Nanobody substitutions against a Burkholderiales 4-aminobutyrate aminotransferase

The target is 4-aminobutyrate aminotransferase from Burkholderiales, possibly just one domain of it: MAVLTVLDIIKDEGLLARATAIGERMRERLRGLAKQHHVIADVRGLGAMTGLELSTEGDLHRPATDLAAALKTEAAKRGLIILTCGNYNNIIRMMPPLTIEDAVLDEGLEIIEQSLVAAMQAQH

The starting binder is a 114-residue nanobody: QVQLVESGGGLVQAGGSLRLSCAASGSISRFRLTGWYRQAPGKQRELVAAIFRDGVIVYADSVKGRFTLSRDNAKNTVYLQMNSLKPEDTAVYYCNVFDDDGYWGQGTQVTVSS

Backbone model:
């Protein structure tokens, strides 16, 4: 039954525009975290998809692969499943559903910060 | 079903101001996201400014500090105050609301002459 695929395509322009608003909210929060945590070297994304690049002292030439793996583990302990990506697996990739409630999105971002702090402590 | 009526567009000189209004046929406070998007000829529709149900507002980098989004729940209306307009702001501006479905207005033209 592929009949509804045409209707989904017609909605794609509006969905991409909405996805951008969700993503910008995430990236604004994460850029705020980057000011507090220099291991966050870059915050970028397209639409709702957001990447958080981790590096040593914010240096993009020194990817923090082990920190990203630790962050993924700490987030899982707190009920948040995230992915790593990039050539050095030092980029945290997040893509929330477009229907996510504001409070649930905020809770997920709080878990990211808590997990980052825990991951940094475990690296010592 | 929700209907949206945009108004306030027009022709303005660079450096000028316009205020766009979007009147909704129903309560706008129930939507998860309400905002303004724009589309210039040959370009994709892009975010200008949006307000979430909890009141958080996001802006595109290109308009931060020049545009202000506000919402009047009693009038079911959202506003975009556009100051210090530039020719690059020339576009059709669309109002959008989203809950489980999204609804668009028909758009209002903003043209900024140099």
């Amino acid at each position: 039954m592929a009949v509804l695929t045409v209707l989904d395509i017609i909605k794609d322009e509006g969905l991409l525009a909405r996805a951008t608003a969700i993503g910008e909210r995430m990236r604004e929060r994460l850029r705020g975290l980057a000011k507090q945590h220099h291991v966050i070297a870059d915050v970028r994304g397209l639409g709702a998809m957001t990447g958080l690049e981790l590096s040593t002292e914010g240096d993009l030439h020194r990817p923090a692969t082990d920190l990203a793996a630790a962050l993924k583990t700490e987030a899982a302990k707190r009920g948040l499943i995230i992915l790593t990506c990039g050539n050095y697996n030092n980029i945290i990739r997040m893509m929330p559903p477009l229907t996510i409630e504001d409070a649930v999105l905020d809770e997920g971002l709080e878990i990211i910060e808590q997990s980052l702090v825990a991951a940094m402590q475990a690296q010592h | 079903q929700v209907q949206l009526v945009e108004s306030g567009g027009g022709l303005v000189q660079a450096g000028g101001s316009l205020r766009l209004s979007c009147a909704a046929s129903g309560s706008i406070s129930r939507f998860r996201l309400t905002g303004w998007y724009r589309q210039a000829p040959g370009k994709q529709r892009e975010l200008v400014a949006a307000i979430f149900r909890d009141g958080v507002i996001v802006y595109a980098d290109s308009v931060k500090g020049r545009f202000t989004l506000s919402r009047d729940n009693a009038k079911n209306t959202v506003y975009l105050q556009m100051n210090s307009l530039k020719p690059e702001d020339t576009a059709v501006y669309y109002c959008n609301v989203f809950d489980d479905d999204g609804y668009w207005g028909q758009g209002t033209q903003v043209t900024v002459s140099s």

The site is mostly helical. It includes target residues from Ile10 to Arg29, with the small Ala17 and Ala21 among many charged side chains, and a second stretch from Leu98 to Asp106. The nanobody meets it with both CDR and framework residues. Numbering runs sequentially along each chain, not by an antibody scheme. Every structure here is modelled, and every verdict on binding is a prediction from those models rather than a measurement.

Step 1. Changing the binder's Val56 to Ala, in CDR2, is predicted to be very damaging. Valine rests against the target's Arg25, whereas the alanine variant has no reliable docked position. An arginine's long stem offers a packing surface, and a lone methyl group probably covers too little of it.

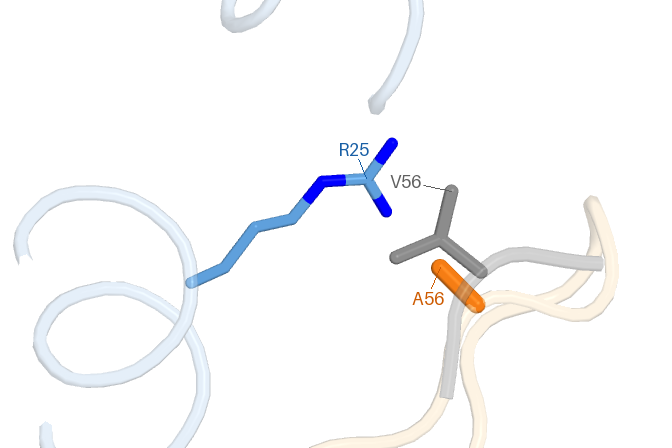
Val56 to Ala beside target Arg25, with the old side chain gray, the new one orange and target residues blue. Only one of the repeated predictions is pictured each time, with dashes for its possible hydrogen bonds; only those that persist from model to model count as bonds in the text.

Step 2. With Asp54 to Asn, also in CDR2, the nanobody is predicted to bind much worse. The aspartate forms a salt bridge with target Arg25, although it also lies near the target's acidic Asp102 and Asp106. Asparagine keeps the shape and drops the charge, and no dependable complex emerges. The salt bridge seems to be worth more than any relief from repulsion.

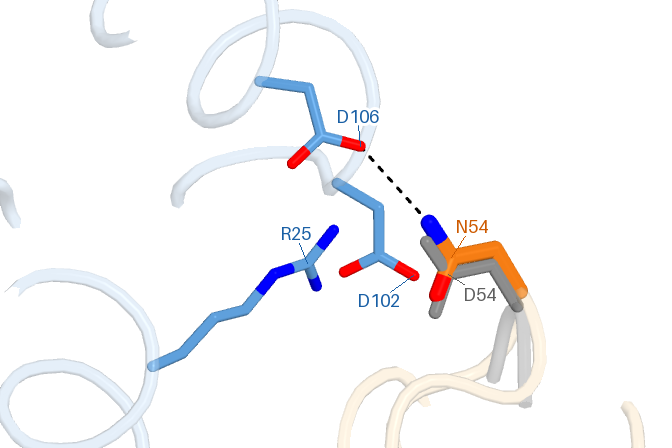
Asp54 to Asn, with target Arg25, Asp102 and Asp106.

Step 3. The CDR3 substitution Phe98 to Arg comes out far behind in the prediction. The ring packs against target Arg18, and without it the model cannot place the binder with confidence. Putting a positive charge where an aromatic face met another arginine is a likely cause.

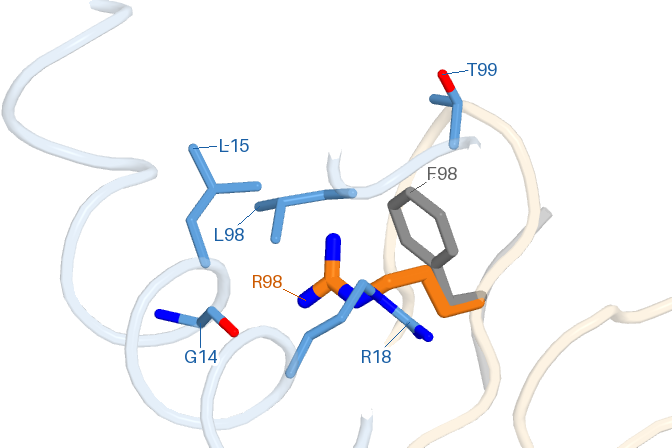
Phe98 to Arg, overlaid on the earlier design's pose, with target Gly14, Leu15, Arg18, Leu98 and Thr99.

Step 4. Val56 to Tyr gives a better predicted binder. Tyrosine keeps the packing on target Arg25 and reaches far enough to hydrogen bond with target Glu28. The backbone of binder Arg53 also gains a hydrogen bond to target Asp102. A ring with a polar tip plausibly suits an arginine stem next to a carboxylate. This becomes the best design so far.

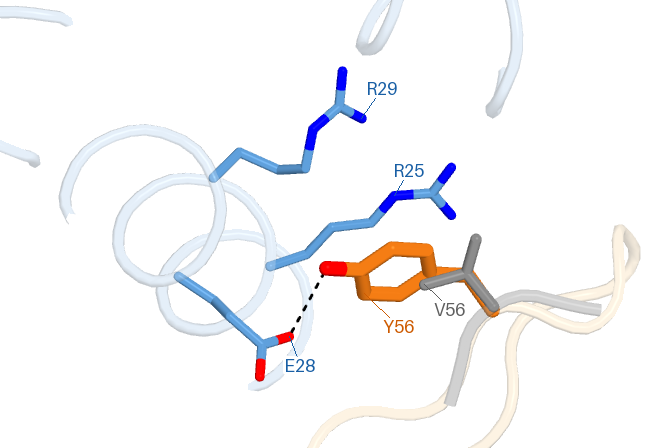
Val56 to Tyr, with target Arg25, Glu28 and Arg29.

Step 5. Tyr56 to Asn is expected to make a far weaker binder, and its docking is uncertain. Asparagine can donate hydrogen bonds, but it is probably too short to cover target Arg25 and reach target Glu28 as tyrosine does.

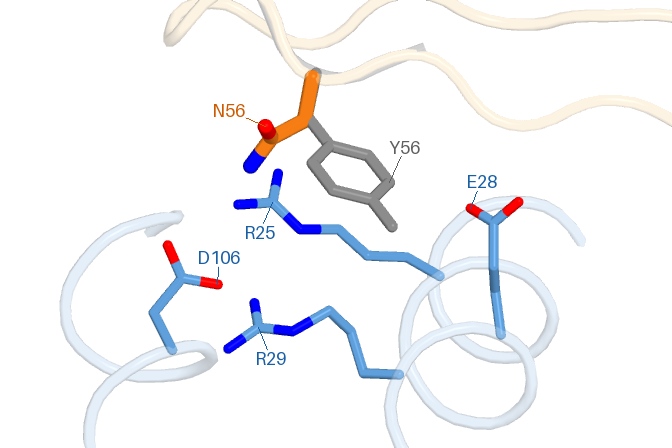
Tyr56 to Asn, overlaid on the earlier design's pose, with target Arg25, Glu28, Arg29 and Asp106.

Step 6. Tyr56 to Phe is predicted to bind much worse. Only the hydroxyl that bonds to target Glu28 is removed, yet no convincing binding mode remains. That suggests the ring needs its polar tip here. The lost bond cannot be the whole explanation, since valine manages without it.

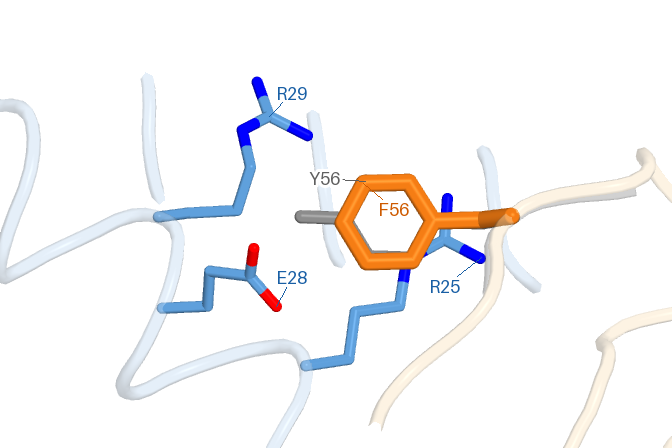
Tyr56 to Phe, with target Arg25, Glu28 and Arg29.

Step 7. For Tyr56 to Gly, the prediction is a much poorer binder. Glycine has no side chain to offer target Arg25 or Glu28, and it may also loosen CDR2. The model finds no trustworthy arrangement, and Tyr56 stays.

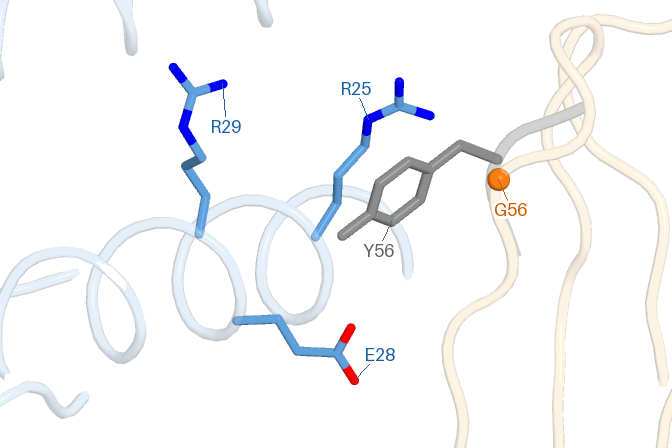
Tyr56 to Gly, with target Arg25, Glu28 and Arg29.

Step 8. Tyr59 to Asp, in CDR2, comes out behind in the prediction. Both residues only graze target Glu24, so the contacts do not explain the drop. Extra negative charge near that glutamate is one possibility.

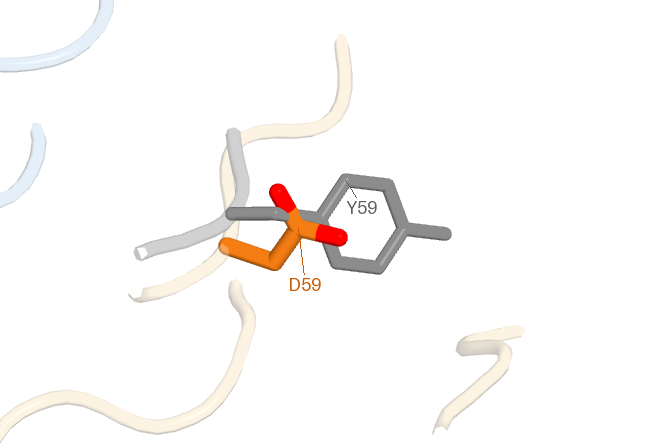
Tyr59 to Asp, with no target residue near enough to be drawn.

Step 9. In CDR1, Leu33 to Trp is predicted to be severely damaging. Leucine sits against target Arg18 and Ala21, while the tryptophan variant cannot be docked with any certainty. The large indole may not fit so close to the helix.

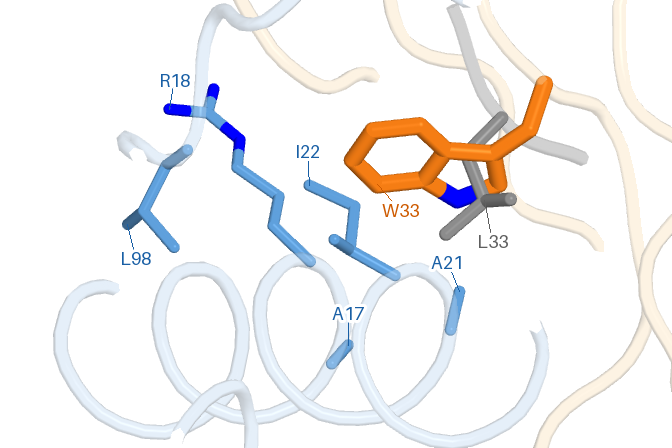
Leu33 to Trp, with target Ala17, Arg18, Ala21, Ile22 and Leu98.

Step 10. Arg32 to Ser, also in CDR1, is predicted to be advantageous. In the best design so far, this arginine hydrogen bonds to the backbone of target Thr99, and its own backbone bonds to target Arg18. Serine gives up the Thr99 contact and makes a hydrogen bond to Arg18. The benefit may come from removing a bulky positive group near that target arginine. Ser32 is carried forward with Tyr56.

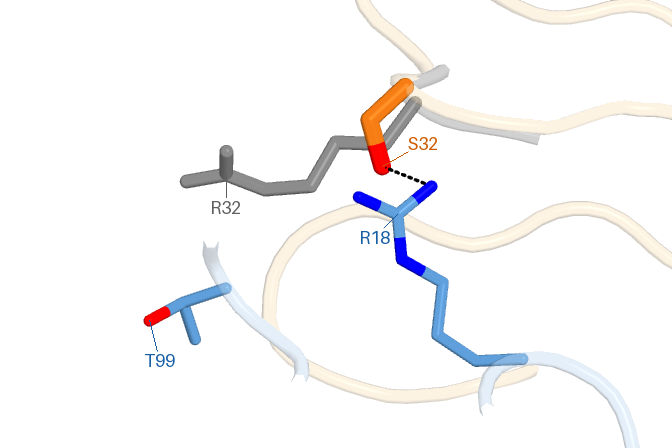
Arg32 to Ser, with target Arg18 and Thr99.

Step 11. Leu33 to Phe is predicted to be tolerated, with essentially no change. The ring keeps leucine's contact with target Ala21 but not with Arg18. Binder Leu47 shifts its packing from target Glu24 to Ala21, and both the hydrogen bond from binder Ser32 to target Arg18 and the salt bridge from binder Lys64 to target Glu28 disappear. The interface seems to adjust to the ring without profiting, so leucine is retained.

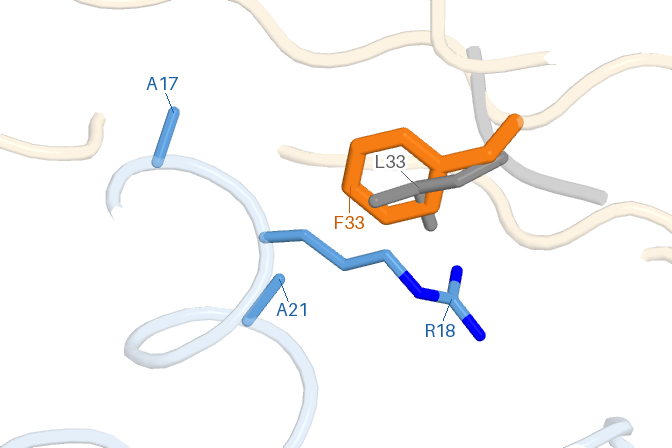
Leu33 to Phe, with target Ala17, Arg18 and Ala21.

Step 12. Leu33 to Tyr comes out far behind in the prediction. Tyrosine packs on target Arg18 and Ala21 as leucine does, and even adds a hydrogen bond to the Arg18 backbone, so the contacts do not account for the result. Perhaps anything larger than phenylalanine strains the fit.

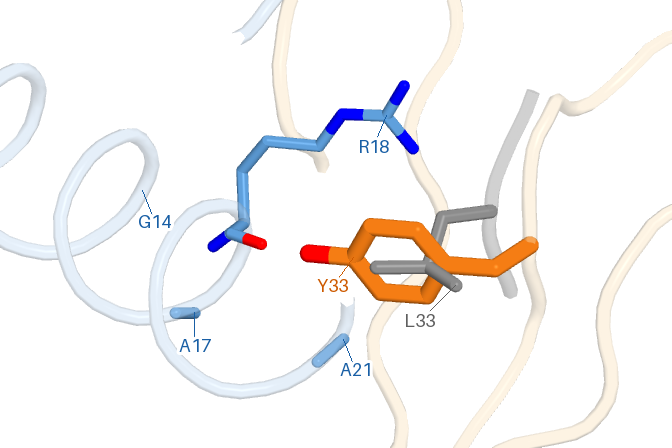
Leu33 to Tyr, with target Gly14, Ala17, Arg18 and Ala21.

Step 13. Tyr56 to Gln yields a much poorer predicted binder. In the best design so far, tyrosine packs on target Arg29 as well as Arg25, and bonds to target Glu28. Glutamine keeps only the Arg25 contact. A flexible amide appears to be a poor stand-in for the phenol ring.

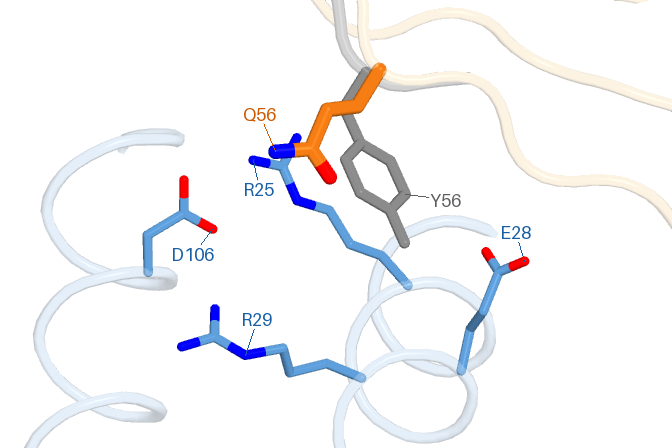
Tyr56 to Gln, with target Arg25, Glu28, Arg29 and Asp106.

Step 14. With Tyr56 to Glu, binding is predicted to be far worse, and the model settles on no credible complex. Glutamate might in principle pair with target Arg25 or Arg29. However, it lacks the ring's packing surface and brings a negative charge toward target Glu28, where tyrosine could donate a hydrogen bond.

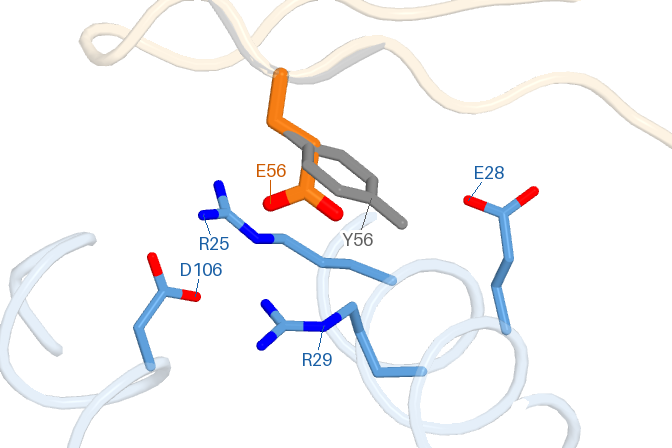
Tyr56 to Glu, overlaid on the earlier design's pose, with target Arg25, Glu28, Arg29 and Asp106.

Step 15. The CDR2 substitution Phe52 to Val is expected to give a much weaker binder. The ring touches target Ala21, Ile22, Arg25 and Asp102, linking both stretches of the site. Valine is hydrophobic too, but probably too small to span them, and the variant's placement is unreliable.

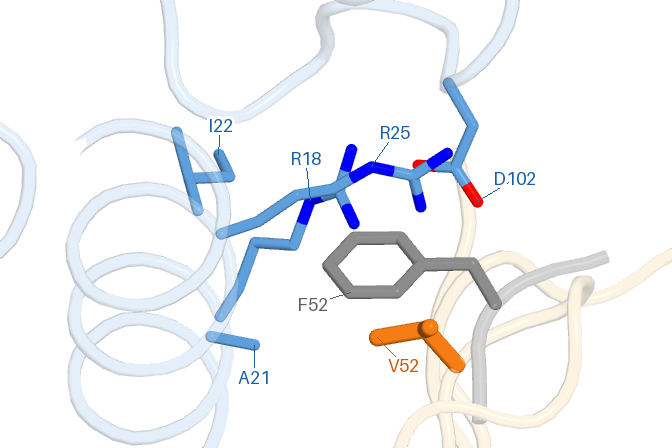
Phe52 to Val, with target Arg18, Ala21, Ile22, Arg25 and Asp102.

Step 16. Gly102 to Thr, in the binder's CDR3, is predicted to bind about equally well. Threonine packs on target Gly14, which glycine only brushes. Meanwhile binder Phe98 loses its own contact with Gly14, and binder Ser32 loses its bond to target Arg18. The gain and losses may cancel, and glycine is kept.

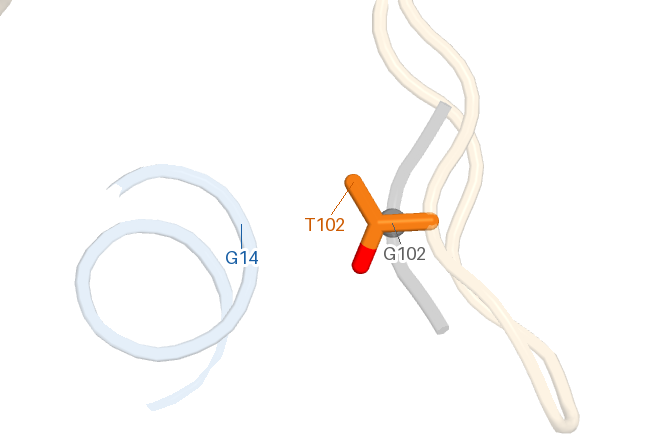
Gly102 to Thr, with target Gly14.

Step 17. Leu33 to Trp, now with Ser32 as its neighbor, is predicted to bind far worse. As in step 9, leucine's packing on target Arg18 and Ala21 gives way to an uncertain pose. Shrinking the adjacent side chain apparently makes no room for the indole.

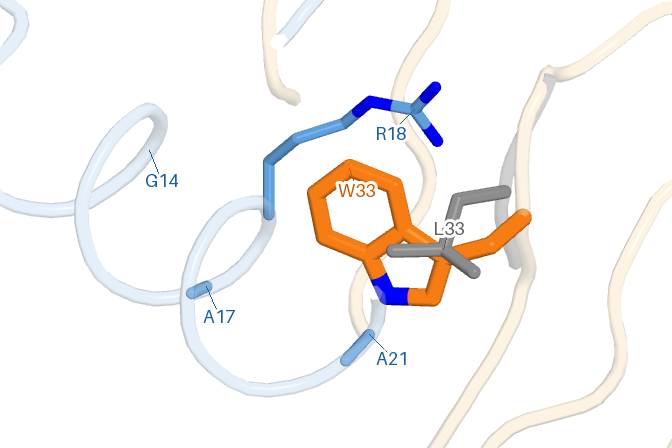
Leu33 to Trp, with target Gly14, Ala17, Arg18 and Ala21.

Step 18. Leu33 to Gln comes out ahead in the prediction. Glutamine preserves the packing on target Arg18 and Ala21 and adds a hydrogen bond to Arg18. Binder Ser32 loses its bond to that arginine, and binder Phe98 no longer packs on target Gly14. A slim chain with a polar end probably serves this spot without the crowding of a large ring. The substitution is kept.

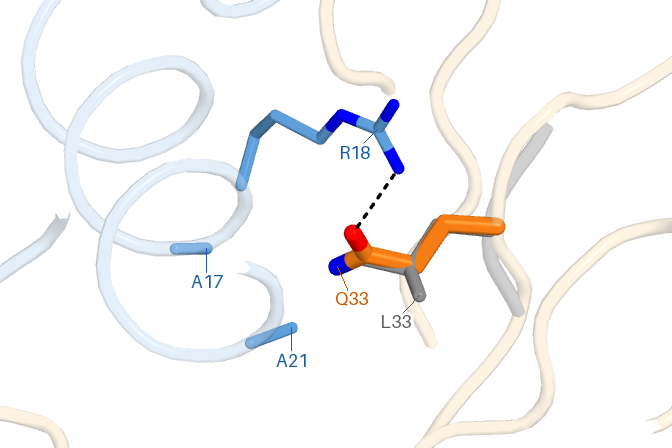
Leu33 to Gln, with target Ala17, Arg18 and Ala21.

The best design overall combines Arg32 to Ser, Leu33 to Gln and Val56 to Tyr. It has a confidently modelled interface and is predicted to bind far better than the starting nanobody: QVQLVESGGGLVQAGGSLRLSCAASGSISRFSQTGWYRQAPGKQRELVAAIFRDGYIVYADSVKGRFTLSRDNAKNTVYLQMNSLKPEDTAVYYCNVFDDDGYWGQGTQVTVSS

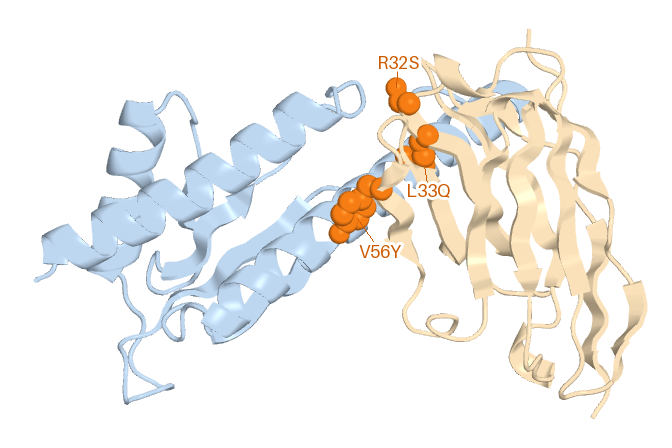
The whole final complex, with the target pale blue, the binder pale orange and the side chains that differ from the start as orange spheres.

The predictions favor a binder built around the target's Arg18 and Arg25. At Arg25, they favor three CDR2 residues: a large hydrophobic ring at 52, a negative charge at 54, and tyrosine at 56, which also reaches target Glu28 and Arg29. Valine is workable at 56, but Ala, Gly, Asn, Gln, Glu and even Phe are all predicted to be very damaging.

At target Arg18, they favor a slim hydrogen-bonding side chain such as glutamine at binder position 33, serine over arginine at 32, and phenylalanine over arginine at 98. The framework completes the modelled interface, though these residues were never varied: binder Tyr37 and Trp104 pack on target Ala17, Leu47 lies against target Thr20 and Glu24, and Arg45 and Lys64 form salt bridges with target Glu13 and Glu28, respectively.

The predictions argue against tyrosine or tryptophan at binder position 33, positive charge near target Arg18, shrinking Phe52, neutralizing Asp54 and placing aspartate at 59. An added contact is not enough on its own, as tyrosine at 33 and threonine at 102 both make one without improving predicted binding.